# Mutating a nanobody against a PepSY domain-containing protein

The target is a PepSY domain-containing protein from Siccirubricoccus: MRIVLTFLLLLATSALAQEPAWLTPDQVRIVLQARGFTDIEGLERQGNDFVVRQAKRYGTPVRDLRLDAVTGQPREAPLLTEAQAREMLRDRGYTEVTEIGREGDTIHLRAVREGTPTEISIDARTGVVKR

The starting nanobody is: QVQLQESGGGLVQPGGSLRLSCAASGRISESAEMSWFRQAPGKEREFVATAEWADWNIFYADSVQGRFTVSRDNAKNTVYLQMNSLKPEDTAVYYCAILQNPRGRRLEIYWGQGTQVTVSS

In silico complex, binder last:
Amino acid sequence: MRIVLTFLLLLATSALAQEPAWLTPDQVRIVLQARGFTDIEGLERQGNDFVVRQAKRYGTPVRDLRLDAVTGQPREAPLLTEAQAREMLRDRGYTEVTEIGREGDTIHLRAVREGTPTEISIDARTGVVKR
Amino acid sequence: QVQLQESGGGLVQPGGSLRLSCAASGRISESAEMSWFRQAPGKEREFVATAEWADWNIFYADSVQGRFTVSRDNAKNTVYLQMNSLKPEDTAVYYCAILQNPRGRRLEIYWGQGTQVTVSS
């Protein structure tokens, strides 16, 4: 009977010794910098994620980034709204931007560039033009 | 385990050139990123350039775009940073780093020791 009691105590201590493998804020900043992010503001951990309130990626404003706190990989970024997509595309010389529809991670839009009507597709999270 | 060793730093006049090397040993994941960072005294660490290991897509900080070039010698597992048109503001300790997620697991960050670059006016 005494041997069983000792065995249970060892199991309890082993379970409590396991630490979360979270990245530090400095490591997350390094990952973000290596992926083209600058002007990083509001970096903090929220549970198993790191959140960045505001940054720029290759000069383009990005808000509310969320990264896995262990792997440093991005969580699903919020999808761009039509207004956000219009604003981003306006900075690239597109006007009269109207969303036609969405399919998965792709936004289909109608716009005018250099006076010419065109249809474009962009990534719904980054705004990068797709071919 | 990845180990990194930088070399090629030194003293150079404004307008001069240097080529830094980063020799890597150990197992590098195909999803790895090889990056160059620098840090001047009293300043925060600054991103310089990164290269995706598998596809060799390269990204530069605005401050070095057009002056610095990243290249690789696959036979030697060595990455280079060619620095041209050097300015006093490029004075810093330069570090290479590898960032990787083997098997999609925890991020691993490996650093070299750093190499000093001094551009004297």

Numbering is sequential along each chain and follows no antibody scheme. The site centers on a target helix running through Asp26, Ile30, Val31, Ala34 and Arg35, flanked by loops bearing Leu23, Tyr58 and Thr71. All three nanobody CDRs touch the site, and framework residues Phe37, Arg45, Phe47 and Trp111 rest against the helix.

Every structure here is a computed model, and every effect on binding is predicted from those models rather than measured. Each mutant is made from the current lead, initially the starting nanobody.

## Phe59Tyr and Leu107Gly

Phe59 in CDR2 touches target Tyr58. Leu107 in CDR3 lies against target Leu23 and Val31 and shares a backbone hydrogen bond with Val70. Computed binding drops sharply, and no reliable pose emerges. Losing leucine's nonpolar bulk is a plausible cause, though the two effects cannot be separated.

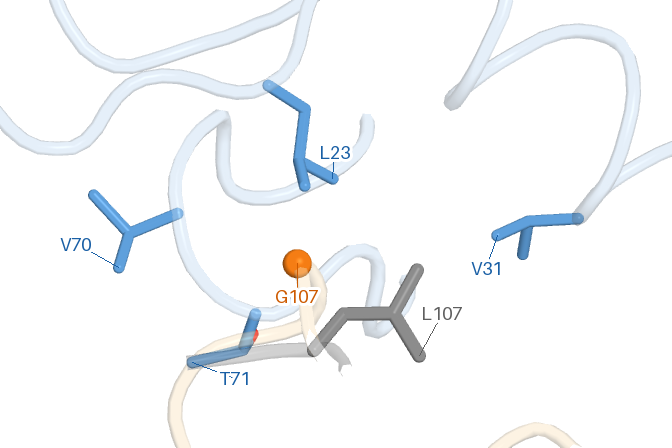
Leu107Gly is overlaid on the lead's pose, with the old side chain gray, the new residue orange, and target Leu23, Val31, Val70 and Thr71 blue. In every panel, a dashed line is a polar contact in that particular model; a bond that most other predictions lack is treated as absent in the text.

## Leu99Gly and Ile109Leu

In CDR3, Leu99 covers target Ile30 and Val31, while Ile109 meets target Gln27. This mutant is a poorer predicted binder, and its placement is uncertain. Glycine may leave a gap over the helix, but the reshaped side chain at 109 could also matter.

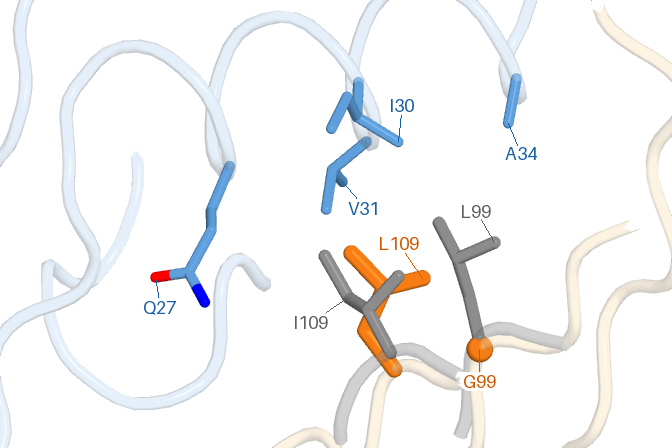
Leu99Gly and Ile109Leu are overlaid on the lead's pose near target Gln27, Ile30 and Val31.

## Leu99Glu and Gly104Val

Leu99 sits on that same nonpolar patch, whereas Gly104 in CDR3 only grazes target Thr71. The calculation strongly disfavors the pair and yields no dependable pose. Burying a charge is probably costly, and valine may also restrict the loop.

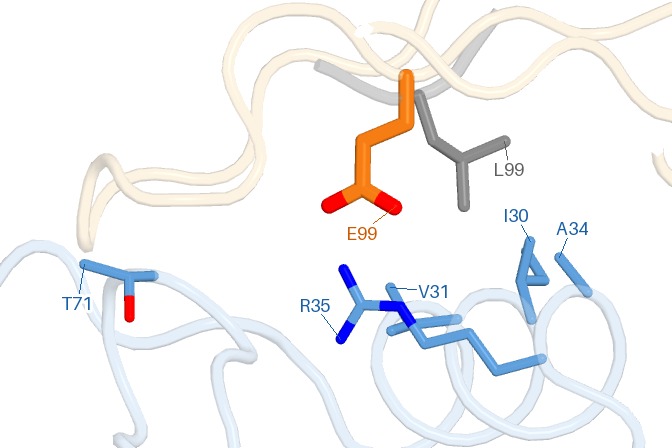
Leu99Glu is placed in the lead's pose beside target Ile30, Val31 and Ala34.

## Glu33Arg

Glu33 in CDR1 forms a salt bridge with target Arg35. Reversing its charge is expected to hurt. The new contacts are uncertain, but repulsion between the two arginines is a reasonable inference.

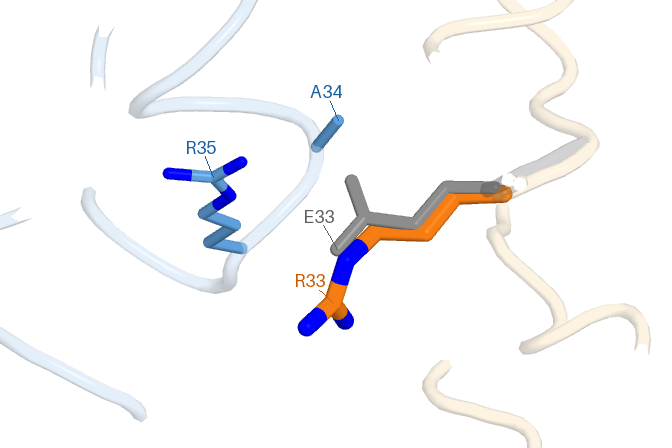
Glu33Arg is superimposed on the lead's pose by target Ala34 and Arg35.

## Thr50Gln

Thr50 in CDR2 rests on target Ala34. With glutamine, computed binding goes down. The new residue hardly reaches Ala34, and nanobody Leu107 loses contact with target Val31, suggesting that a longer side chain fits poorly here.

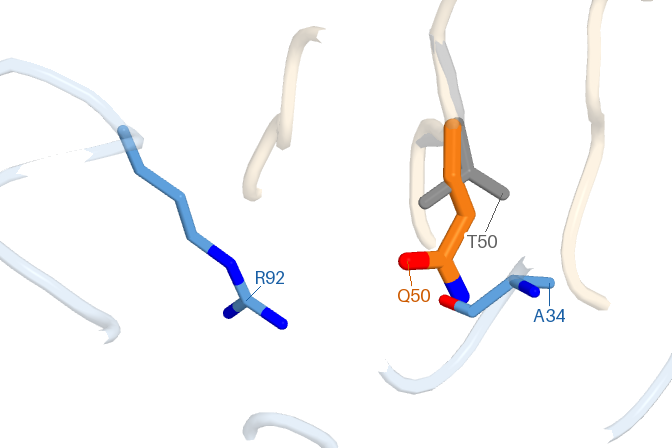
Thr50Gln appears with target Ala34 and Arg92, with the lead overlaid on the mutant's pose.

## Phe59Trp and Ile109Asp

Phe59 contacts target Tyr58, and Ile109 lies along target Gln27. The result is a far poorer predicted binder with no convincing pose. Aspartate may be hard to strip of water, or tryptophan may be too bulky.

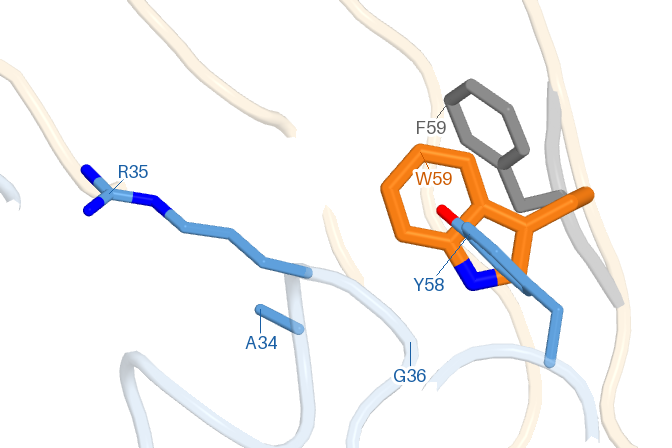
Phe59Trp is set into the lead's pose near target Ala34, Gly36 and Tyr58.

## Phe59Trp and Leu99Tyr

Larger aromatics replace Phe59, beside target Tyr58, and Leu99, over target Ile30 and Val31. The combination is disfavored by the calculation. Trp59 hydrogen-bonds to target Tyr58 and the Ala34 backbone, and Tyr99 extends its packing to Ala34. However, nanobody Arg45 loses its salt bridge with target Asp26, so the extra bulk may shift the binder at a net cost.

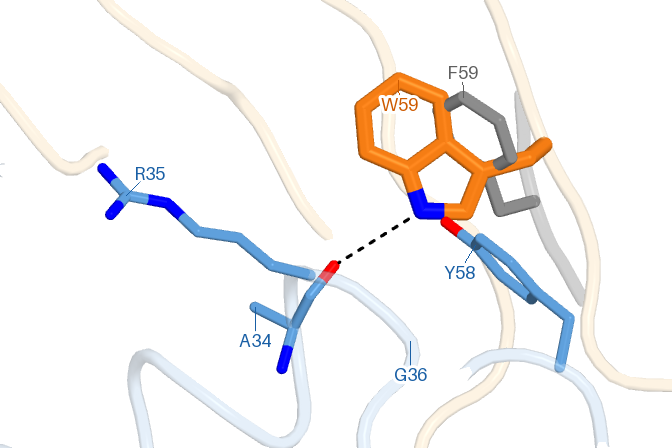
Phe59Trp is shown with target Ala34, Arg35, Gly36 and Tyr58.

## Phe59His and Leu99Ile

The same positions, facing target Tyr58 and the Ile30–Val31 patch, now receive side chains close to their original size. Computed binding goes up, and this mutant becomes the current lead. His59 touches target Gly36 as well as Tyr58, while Ile99 keeps only the Val31 contact. Isoleucine's branching may suit the helix, but neither mutation is tested alone here.

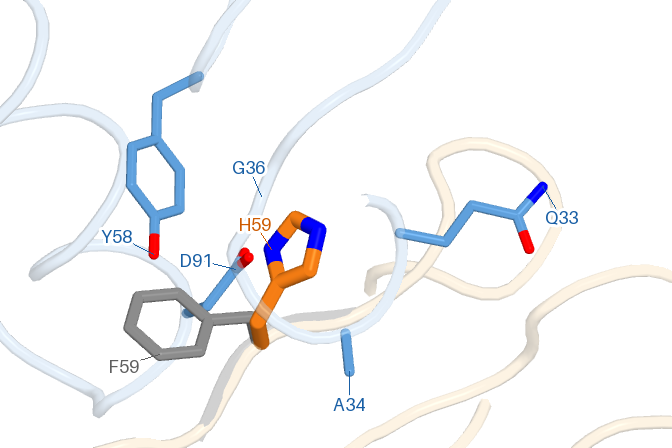
Phe59His appears near target Gly36 and Tyr58, with the earlier binder overlaid on the new pose.

## Ile58Ala and Leu107Pro

Nanobody Ile58 in CDR2 has no steady target contact. Leu107 touches target Leu23, Val31 and Thr71 and hydrogen-bonds to the Val70 backbone. The calculation favors this pair, and both mutations join the current lead.

Ala58 likewise makes no steady contact. Pro107 retains the packing but, lacking an amide hydrogen, gives up the backbone bond. Nanobody Glu33 and Ile99 now touch target Ala34, and Thr50 bonds to its backbone, although Phe47 and Arg106 lose their respective contacts with target Ala34 and Val70. Proline may stiffen CDR3 in a useful shape, though Ala58 could contribute too.

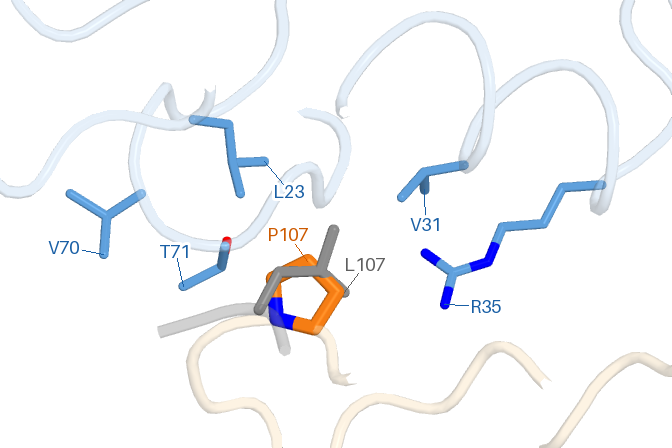
Leu107Pro is shown among target Leu23, Val31, Val70 and Thr71.

## Arg106Lys and Pro107Met

Arg106 in CDR3 touches target Leu23 and hydrogen-bonds to Gln27 and the Ala21 backbone. Pro107 covers target Leu23, Val31 and Thr71. Replacing both is expected to hurt considerably. Met107 restores the backbone bond to target Val70, but Lys106 lacks the Gln27 bond, and nanobody Asn101 loses its bond to target Arg35. Those losses, or a looser loop, may outweigh the gain.

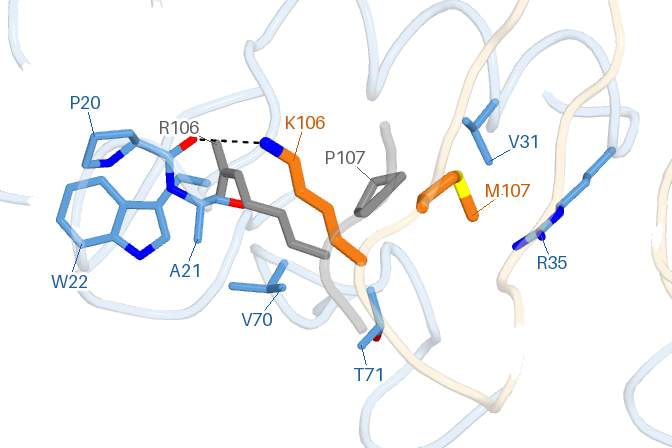
Arg106Lys and Pro107Met are shown with target Ala21, Val31, Val70 and Thr71.

## Asn101Arg

Asn101 in CDR3 hydrogen-bonds to target Arg35 and the Thr71 backbone. Arginine makes a poorer predicted binder. It bonds instead to the backbone of target Val31 and presses against Arg35, where the like charges probably repel.

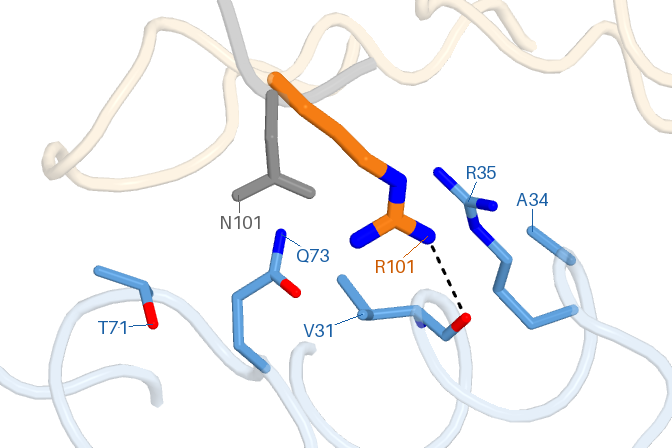
Asn101Arg is shown beside target Val31, Arg35 and Thr71.

## Thr50Glu

Thr50 now both touches target Ala34 and bonds to its backbone. Computed binding falls steeply with glutamate. The contact survives without the hydrogen bond, and nanobody His59 parts from target Tyr58. As with glutamine, the side chain seems too long.

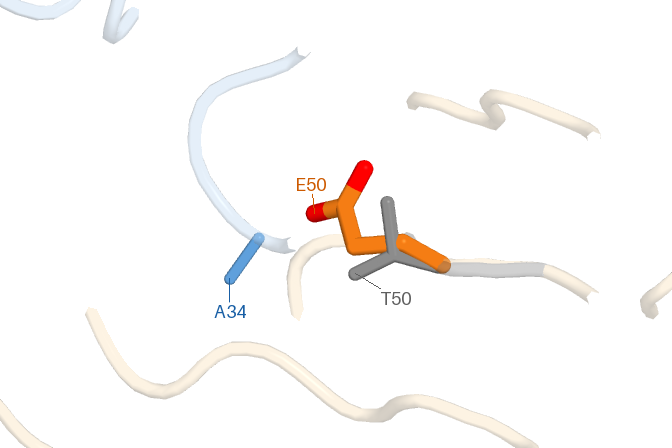
Thr50Glu appears by target Ala34, with the lead overlaid on the mutant's pose.

## Gly104Ala

Gly104 only brushes target Thr71. Adding a methyl group is strongly disfavored by the calculation, leaving no reliable pose. The contacts do not explain this; the loop may need backbone angles that glycine adopts most easily.

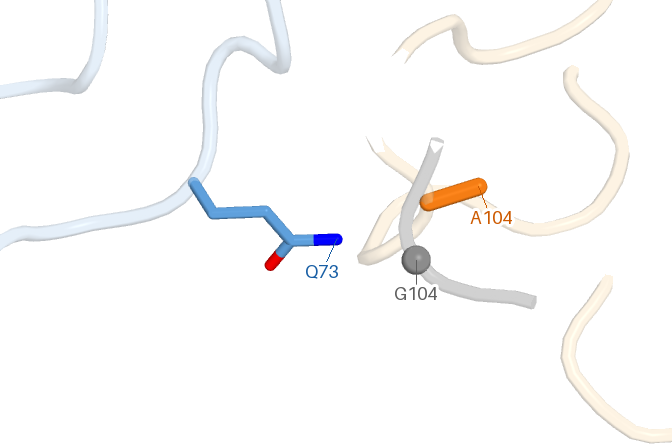
Gly104Ala is overlaid on the lead's pose near target Gln73.

## Asn101Asp and Arg105Pro

Asn101 links target Arg35 and Thr71, while Arg105 in CDR3 scarcely meets Thr71. Together the mutations are expected to hurt badly, and the pose is unresolved. Aspartate might attract Arg35, but its side chain cannot donate a hydrogen bond, and proline may distort the loop.

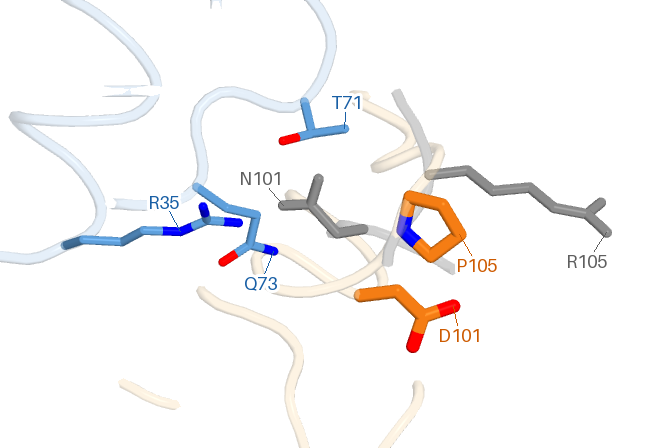
Asn101Asp and Arg105Pro are placed in the lead's pose near target Arg35, Thr71 and Gln73.

## His59Phe

His59 lies against target Gly36 and Tyr58. Restoring phenylalanine gives a better predicted binder, which becomes the current lead. Phe59 keeps both contacts and adds target Thr38, perhaps because its nonpolar ring fills the space better. This hints that Leu99Ile drove the earlier paired gain, although the background has since changed.

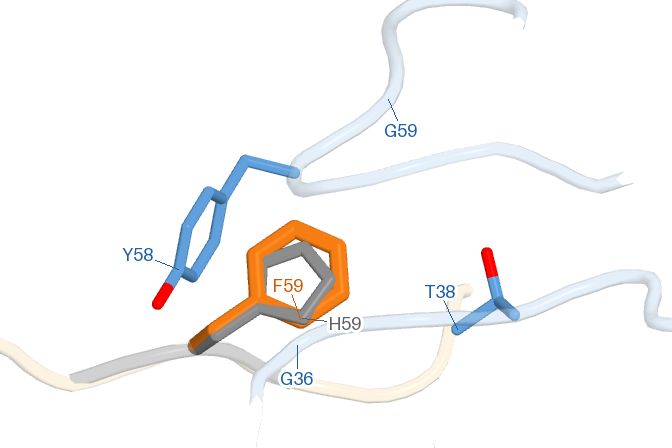
His59Phe appears with target Gly36, Thr38 and Tyr58, with the earlier binder overlaid on the new pose.

## The resulting design

The best design carries Ile58Ala, Leu99Ile and Leu107Pro and is a far better predicted binder than the start, with a confidently modelled interface.

Its sequence is: QVQLQESGGGLVQPGGSLRLSCAASGRISESAEMSWFRQAPGKEREFVATAEWADWNAFYADSVQGRFTVSRDNAKNTVYLQMNSLKPEDTAVYYCAIIQNPRGRRPEIYWGQGTQVTVSS

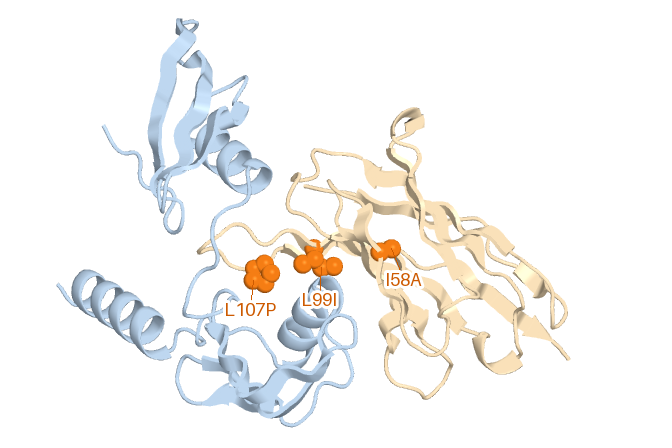
The whole complex shows the target in pale blue and the nanobody in pale orange, with mutated side chains as orange spheres.

## What this target wants

The predictions favor nonpolar cover for the target helix. Nanobody Phe37, Ile99, Ile109 and Trp111 surround target Ile30, while Arg45 pairs with target Asp26. They also favor compact Thr50 against target Ala34, phenylalanine at 59 beside target Tyr58, and neutral, polar Asn101 next to target Arg35. Further along CDR3, the preferred combination is flexible Gly104, hydrogen-bonding Arg106, and Pro107 over target Leu23 and Val31.

The calculation argues against arginine at nanobody positions 33 and 101, longer side chains at 50, and replacing Gly104. Glycine, glutamate or tyrosine at 99 also looks unfavorable, although each is seen only alongside another mutation. Extra hydrogen bonds do not ensure better predicted binding when contacts elsewhere are lost.